# A helical minibinder on the surface of PilT

The starting design is a 70-residue, four-helix minibinder set against the twitching motility protein PilT from Pseudomonadota.

Target: MSVVVMDASALLALLLKEPGAALVRSHLDDAAMTTVNLAEVVSYYAKQGLPRLSIEALLKPFPIEIIPVDIDLSYDAGMLRPLTLAGGLSLGDRCCLALARRMNRPALTGERRWPEIAEAAGVRVELIR

Starting design: MKELERYLKEAEELLIIALRRMGSPKKEVKRVMKEARGFSEELLKQYVNGLKALVEVFPHLRERYERRRR

Predicted structure:
């Protein structure tokens, strides 16, 4: 059972050995991530020129539960925009928060603005750094 | 010396370790390495670093990788 919901910045911190990587690693056995946030990580590597098969080989072995963004989650993420407008949260950020709220679990992120914004959405945030 | 060849060898070793955990067939490593031989040195180095981060998630795999480098 997943205990935290990760955004792309959290997984990238681990992959790129940025500050907070060790905290992310400690959560990986109990982590979930939406398919939109996965797409953000894939996009980072695709922009660098990595082909799909190489990216799949890098990412699929991680023990992260990948959760599709279904219709209801899509509406939930969209409805978060008024609460998060001033903070500039991306669609992927809102998908992460919406999943965390659905699961009643904290969101794990490297984005410092999230704690204040997520409180309005009823989501606890754990910062990795 | 041959930095590209060094990175290619390291990438293959890491992929064998990581994909064997998944039960992936031997040919999957070969398919990825076919792509990797076309990478620039900079891209290959970045890829190797990502693979190291992956292997480090699993302490048993990290130990196996470090022993093979002996």
């Amino acid at each position: 059972m997943s205990v935290v919901v990760m955004d792309a910045s959290a997984l990238l911190a681990l992959l790129l050995k940025e500050p907070g990587a060790a905290l992310v690693r400690s959560h990986l056995d109990d982590a979930a991530m939406t398919t939109v946030n996965l797409a953000e990580v894939v996009s980072y590597y695709a922009k660098q020129g990595l082909p799909r098969l190489s990216i799949e080989a890098l990412l699929k072995p991680f023990p992260i539960e990948i959760i599709p963004v279904d219709i209801d989650l899509s509406y939930d993420a969209g409805m978060l925009r008024p609460l998060t407008l001033a903070g500039g949260l991306s669609l992927g950020d809102r998908c992460c928060l919406a999943l965390a709220r659905r699961m009643n679990r904290p969101a794990l992120t490297g984005e410092r603005r999230w704690p204040e914004i997520a409180e309005a959405a009823g989501v606890r945030v754990e910062l990795i750094r | 010396m041959k930095e590209l060849e060094r990175y290619l060898k390291e990438a293959e070793e890491l992929l064998i370790i990581a994909l064997r955990r998944m039960g992936s067939p031997k040919k999957e490593v070969k398919r990825v390495m076919k792509e990797a031989r076309g990478f620039s040195e900079e891209l290959l180095k970045q890829y190797v670093n990502g693979l190291k981060a992956l292997v480090e998630v699993f302490p048993h795999l990290r130990e196996r990788y470090e022993r093979r480098r002996r």

Binder helix 3 lies along a hydrophobic patch formed by the target's Leu50, Leu58, Pro61 and Phe62. Helix 2 covers the target's Pro51, Leu53 and Ser54, helix 1 reaches its Ala57, and helix 4 sits near its Arg25.

Every structure and outcome here is a computer prediction, with no laboratory measurement behind it. All mutations are in the binder, and each mutant is compared with the template, the best design up to that point.

## Helix 3 and the hydrophobic patch

The first mutant combines Y47D, L54F and F58S. Tyr47 lies against the target's Leu50, Ser54 and Leu58 and hydrogen-bonds to the Ser54 backbone. Binder Leu54 meets the target's Leu58, Pro61 and Phe62, and Phe58 its Pro63. The result is a large predicted loss, with no reliable placement of the binder. Replacing two aromatic rings with small polar groups probably strips away hydrophobic cover, though the three effects cannot be separated.

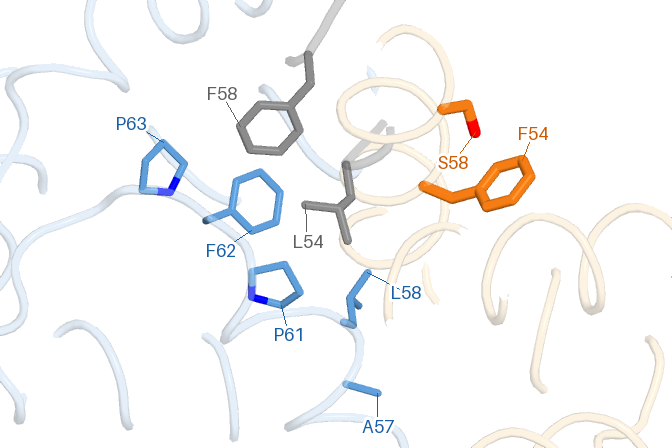
L54F and F58S, laid onto the template's pose near the target's Leu58, Pro61, Phe62 and Pro63, with old side chains gray, new ones orange and target residues blue. The close-ups each come from a single predicted structure, whose polar contacts are dashed; the text follows the consensus of the predictions, so the two can differ.

Next come F39E, Y47F and L51T. Phe39 covers the target's Leu50 and Pro51, binder Leu51 touches its Leu58, and Tyr47 bonds to its Ser54. This too is a large predicted loss, and the complex cannot be modelled with confidence. Removing the tyrosine hydroxyl while making two hydrophobic contacts polar may leave too little to hold.

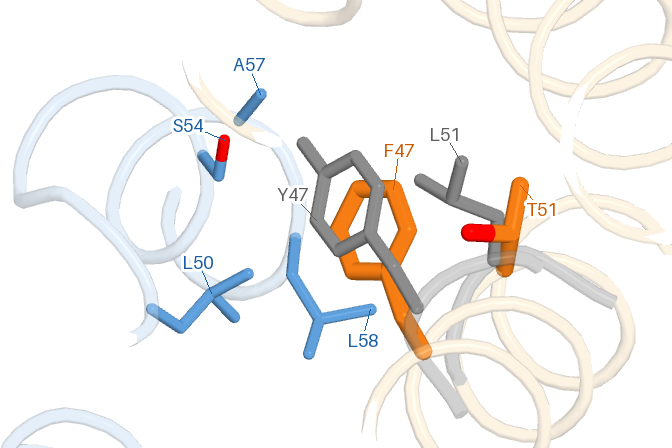
Y47F and L51T beside the target's Leu50, Ser54, Ala57 and Leu58.

## Helix 4 and the Ser54 region

R64K changes a helix 4 arginine that has no lasting contact with the target. It brings a predicted gain and becomes the template. Lys64 forms a salt bridge with the target's Asp29, while binder Leu61 settles against the target's Asp29 and Pro63. Binder Arg62 no longer sits near the target's like-charged Arg25. Since the mutation preserves charge, a better seating of helix 4 is the likely explanation.

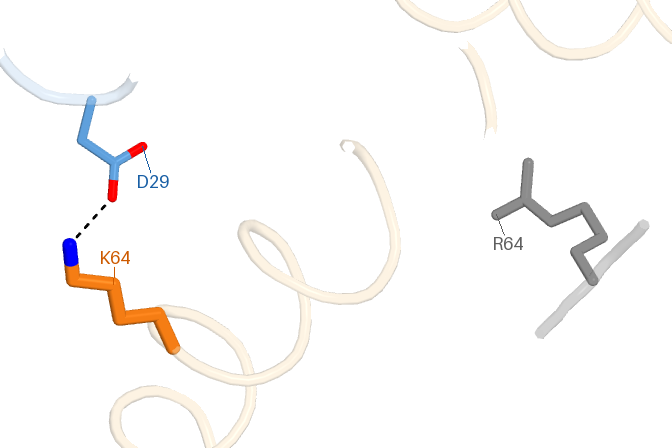
R64K and the target's Asp29, with the old binder laid onto the new pose.

Another mutant carries E35R, Y47W and H60E. Glu35 touches the target's Pro51 and Leu53 and hydrogen-bonds to both the side chain and backbone of its Ser54. Tyr47 also holds that serine, and His60 grazes the target's Arg25. The predicted loss is large. Trp47 keeps tyrosine's contacts and Glu60 makes no stable ones, while Arg35 retains only Pro51. The missing serine bonds are a plausible cause.

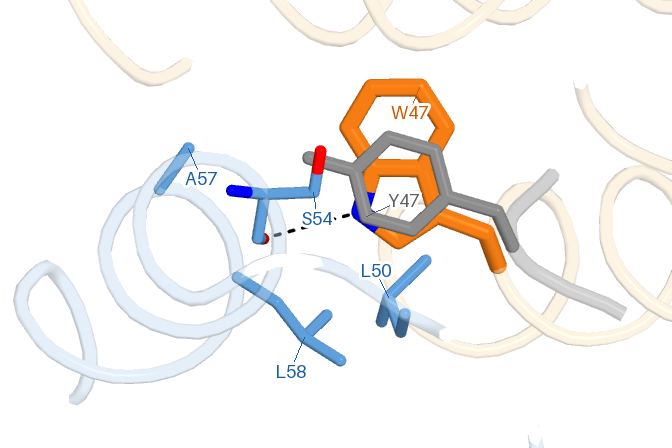
Y47W among the target's Leu50, Ser54, Ala57 and Leu58.

E35M, Q46G and K64Y replace the serine-binding glutamate, a glutamine brushing the target's Gln48, and the lysine paired with its Asp29. Together they give a predicted loss. Met35 still covers the target's Pro51 and Leu53 but makes no hydrogen bonds, and neither Gly46 nor Tyr64 holds the target. Polar attachments vanish at two separate sites, and either could matter.

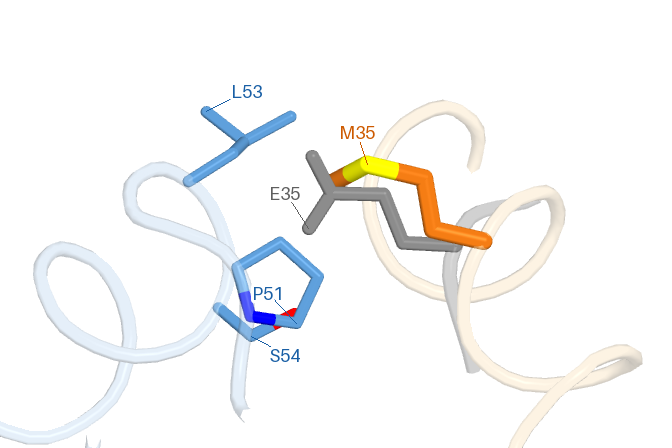
E35M near the target's Pro51, Leu53 and Ser54.

## The rim and the Leu53 surface

N49Q lengthens a helix 3 residue that only skims the target's Leu15. The prediction is essentially unchanged, so Asn49 stays. Gln49 reaches the backbone of the target's Leu16, but an exposed hydrogen bond may do little more than replace one with water.

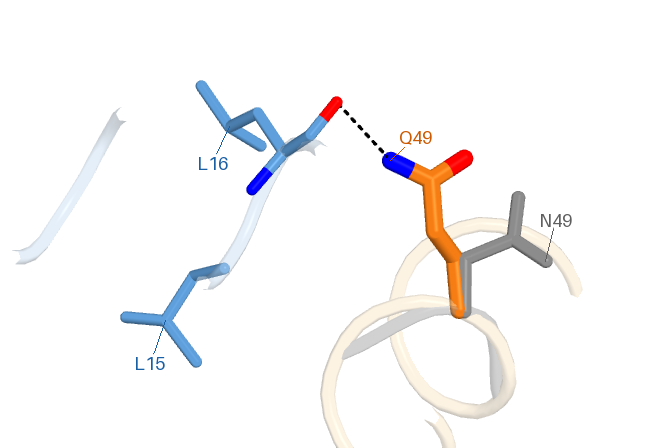
N49Q beside the target's Leu15 and Leu16.

L15A, E35F and L61Q arrive together. Binder Leu15 lightly touches the target's Ala57, Glu35 holds its Ser54, and Leu61 rests against its Asp29 and Pro63. A large predicted loss follows. Ala15 and Gln61 keep no stable contact, and Phe35 covers the target's Pro51 and Leu53 without bonding to the serine. Hydrophobic bulk seems a poor substitute for the carboxylate, although the other mutations may contribute.

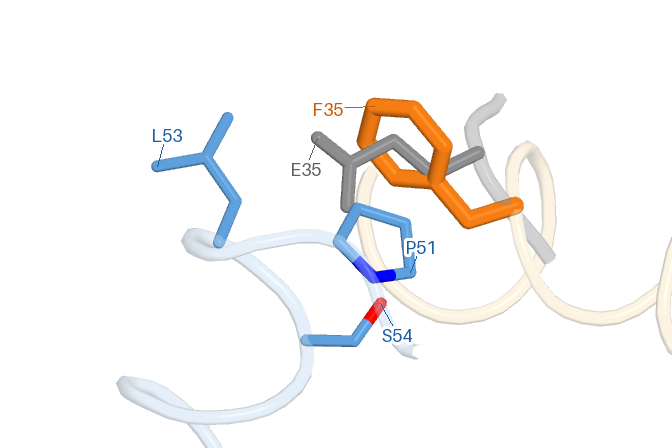
E35F near the target's Pro51, Leu53 and Ser54.

E28W puts a large ring in place of a helix 2 glutamate that hardly reaches the target's Leu53. The predicted effect is neutral, and the mutation is dropped. Trp28 spreads over the target's Leu53, Glu56, Ala57 and Lys60, but binder Glu35, Val57 and Leu61 each give up a contact, perhaps cancelling the benefit.

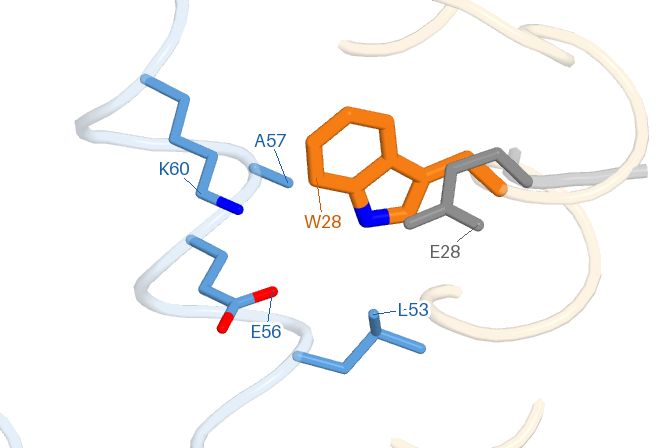
E28W with the target's Leu53, Glu56, Ala57 and Lys60.

## Around the target's Pro61 and Phe62

The next mutant joins L19I, Q46E and L54V. Leu19 touches the target's Ala57, Gln46 brushes its Gln48, and binder Leu54 sits in the hydrophobic patch. The model returns a large predicted loss. Ile19 and Val54 keep the same partners, and Glu46 gains a hydrogen bond to the target's Gln48, so these contacts do not explain it. Binder Leu61 does leave the target, possibly because the β-branched replacements alter how the helices sit.

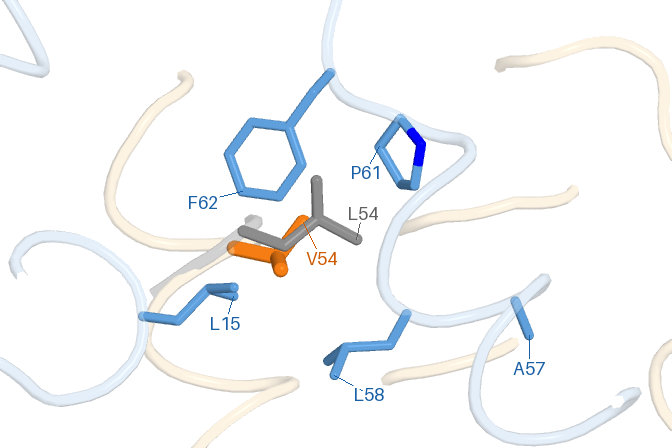
L54V among the target's Leu15, Ala57, Leu58, Pro61 and Phe62.

F39M, V57S and H60E alter the phenylalanine over the target's Leu50 and Pro51, the valine against its Arg25 and Leu28, and the histidine grazing its Arg25. This is a predicted gain, and all three enter the template. Met39 keeps Leu50, Ser57 keeps Arg25, and Glu60 has no stable partner. Binder Phe58 now reaches the target's Leu28, and Glu35 adds a hydrogen bond to the target's Leu53 backbone, while helix 4 loosens its hold. A smaller residue 57 may make room for Phe58, but no mutation can be credited alone.

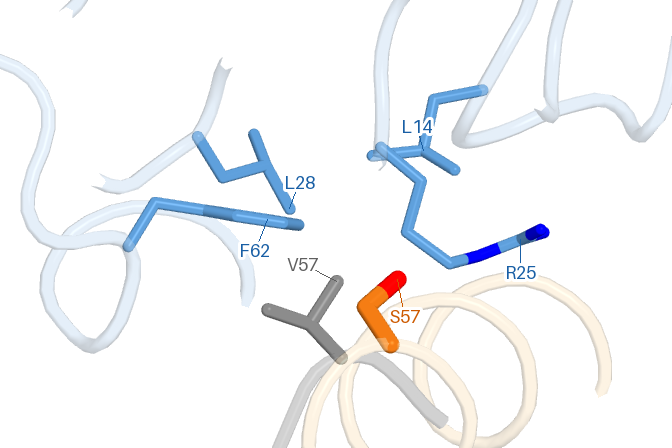
V57S near the target's Leu14, Arg25, Leu28 and Phe62.

L19F, L54E and F58D change the leucine on the target's Ala57 and the two residues covering its Leu58, Pro61, Phe62, Pro63 and Leu28. The outcome is a large predicted loss, and no dependable binding position emerges. Burying two carboxylates against nonpolar side chains would probably be costly.

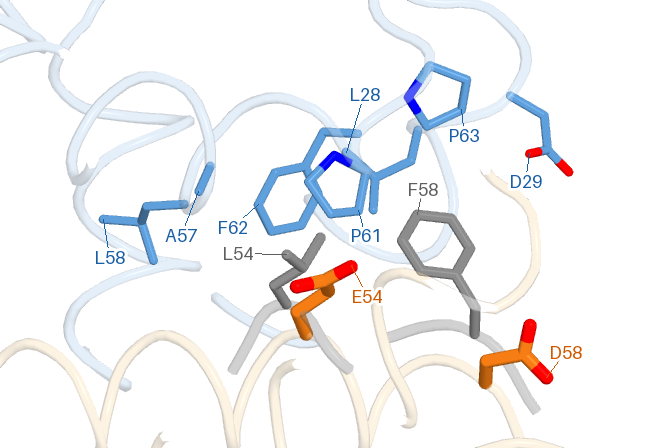
L54E and F58D with the target's Leu28, Asp29, Ala57, Leu58, Pro61, Phe62 and Pro63.

## Contacts near the target's Ala57 and Lys17

L15R, E28F and E35I replace the leucine skimming the target's Ala57, a glutamate near its like-charged Glu56, and the glutamate bonded to its Leu53 and Ser54. The predicted loss is again large. Arg15 and Phe28 both reach the target's Ala57, but Ile35 only grazes its Ser54. The new packing apparently cannot offset the lost hydrogen bonds or a disturbance at position 15.

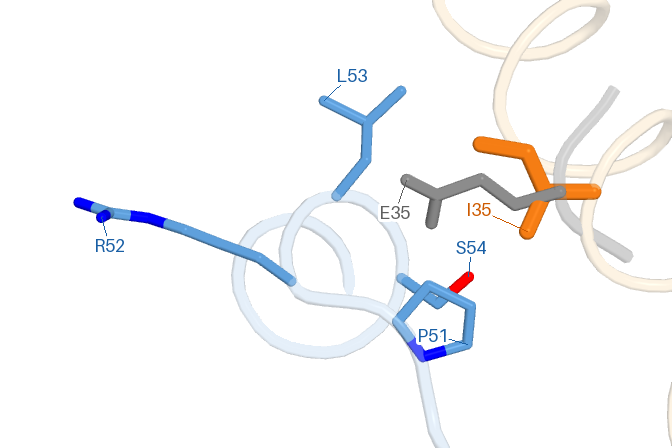
E35I beside the target's Pro51, Arg52, Leu53 and Ser54.

A53V enlarges an alanine resting on the target's Leu15. There is no appreciable predicted change, and the template stands. Val53 also touches the target's Leu14 and Lys17, but binder Glu56 loses its salt bridge to that lysine, which may make it an even trade.

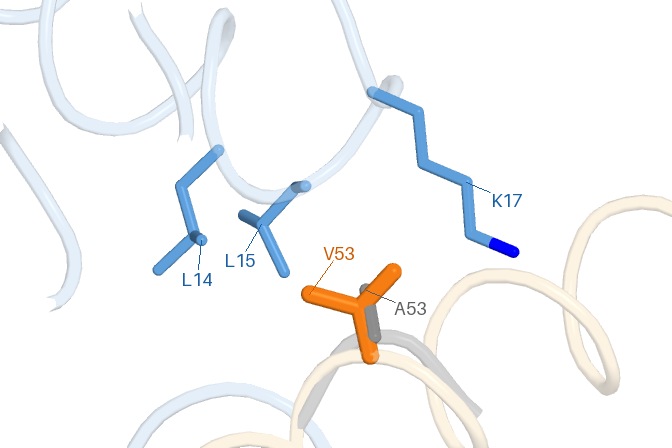
A53V with the target's Leu14, Leu15 and Lys17.

E28K reverses the charge lying near the target's Glu56. The prediction stays level, so Glu28 remains. Lys28 finds no lasting partner, suggesting that the repulsion it removes is weak and screened by water.

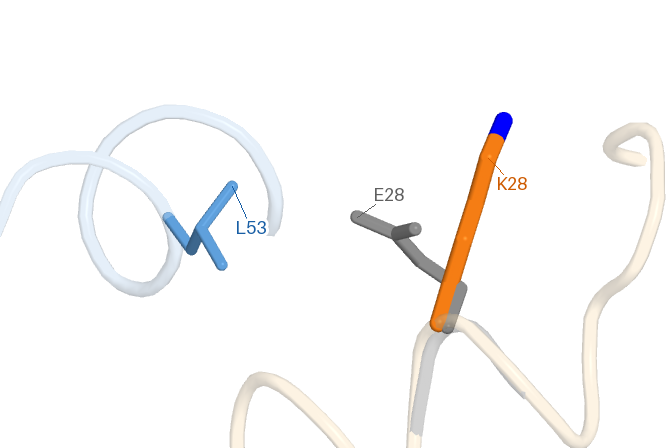
E28K near the target's Leu53.

M39D, Y47M and E56W change the methionine on the target's Leu50, the tyrosine on its Leu50 and Ser54, and the glutamate paired with its Lys17. They produce a large predicted loss. Asp39 shifts to the target's Pro51, Met47 touches only its Ser54, and Trp56 skims its Arg25. Binder Glu35 also loses its hydrogen bonds, which suggests that neighboring residues help hold it in register.

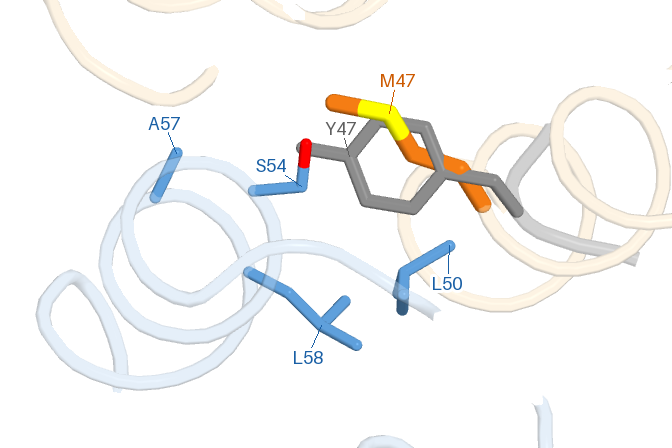
Y47M among the target's Leu50, Ser54, Ala57 and Leu58.

L15F alone enlarges the binder leucine that lightly touches the target's Ala57. It causes a large predicted loss. Phe15 makes fuller contact with that alanine, but binder Leu19 loses it and Val32 leaves the target's Ser54. Alanine and arginine here also belong to losing mutants, so leucine's shape may help seat helices 1 and 2.

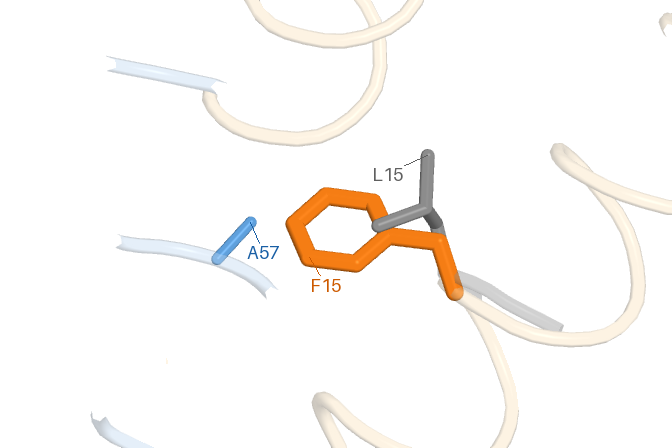
L15F beside the target's Ala57.

E56L replaces the binder glutamate that pairs with the target's Lys17. The predicted result is about even, and the mutation is not kept. Leu56 makes no stable contact, so this salt bridge appears dispensable.

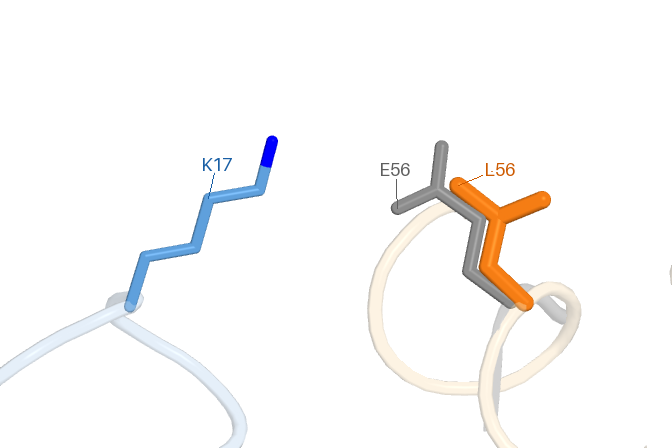
E56L near the target's Lys17.

## The interface as a whole

The best design carries F39M, V57S, H60E and R64K. It is a predicted gain over the start, with a confidently modelled interface.

Final design: MKELERYLKEAEELLIIALRRMGSPKKEVKRVMKEARGMSEELLKQYVNGLKALVESFPELREKYERRRR

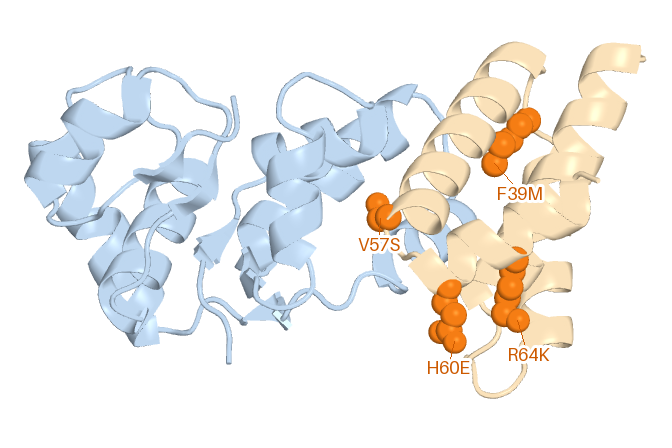
The final complex, with the target pale blue, the binder pale orange and side chains that differ from the start as orange spheres.

The predictions favor a hydrophobic face with a precise polar anchor. Binder Glu35 and Tyr47 hydrogen-bond around the target's Ser54, while Met39, Leu43, Leu51, Leu54 and Phe58 cover the nonpolar surface from the target's Leu50 to its Pro63. Every mutant replacing Glu35, Tyr47, Leu54 or Phe58 is a predicted loss, although each carries other mutations too. Leucine is favored at binder position 15, and methionine at 39 with serine at 57 fits the best combination. Lysine at 64 helps when introduced, though its contact with the target's Asp29 does not persist.

The rim is more tolerant: the single mutations at binder positions 28, 49, 53 and 56 make little predicted difference. What the predictions disfavor is charge on the hydrophobic patch, loss of the hydrogen bonds to the target's Ser54, and a bulky ring at binder position 15.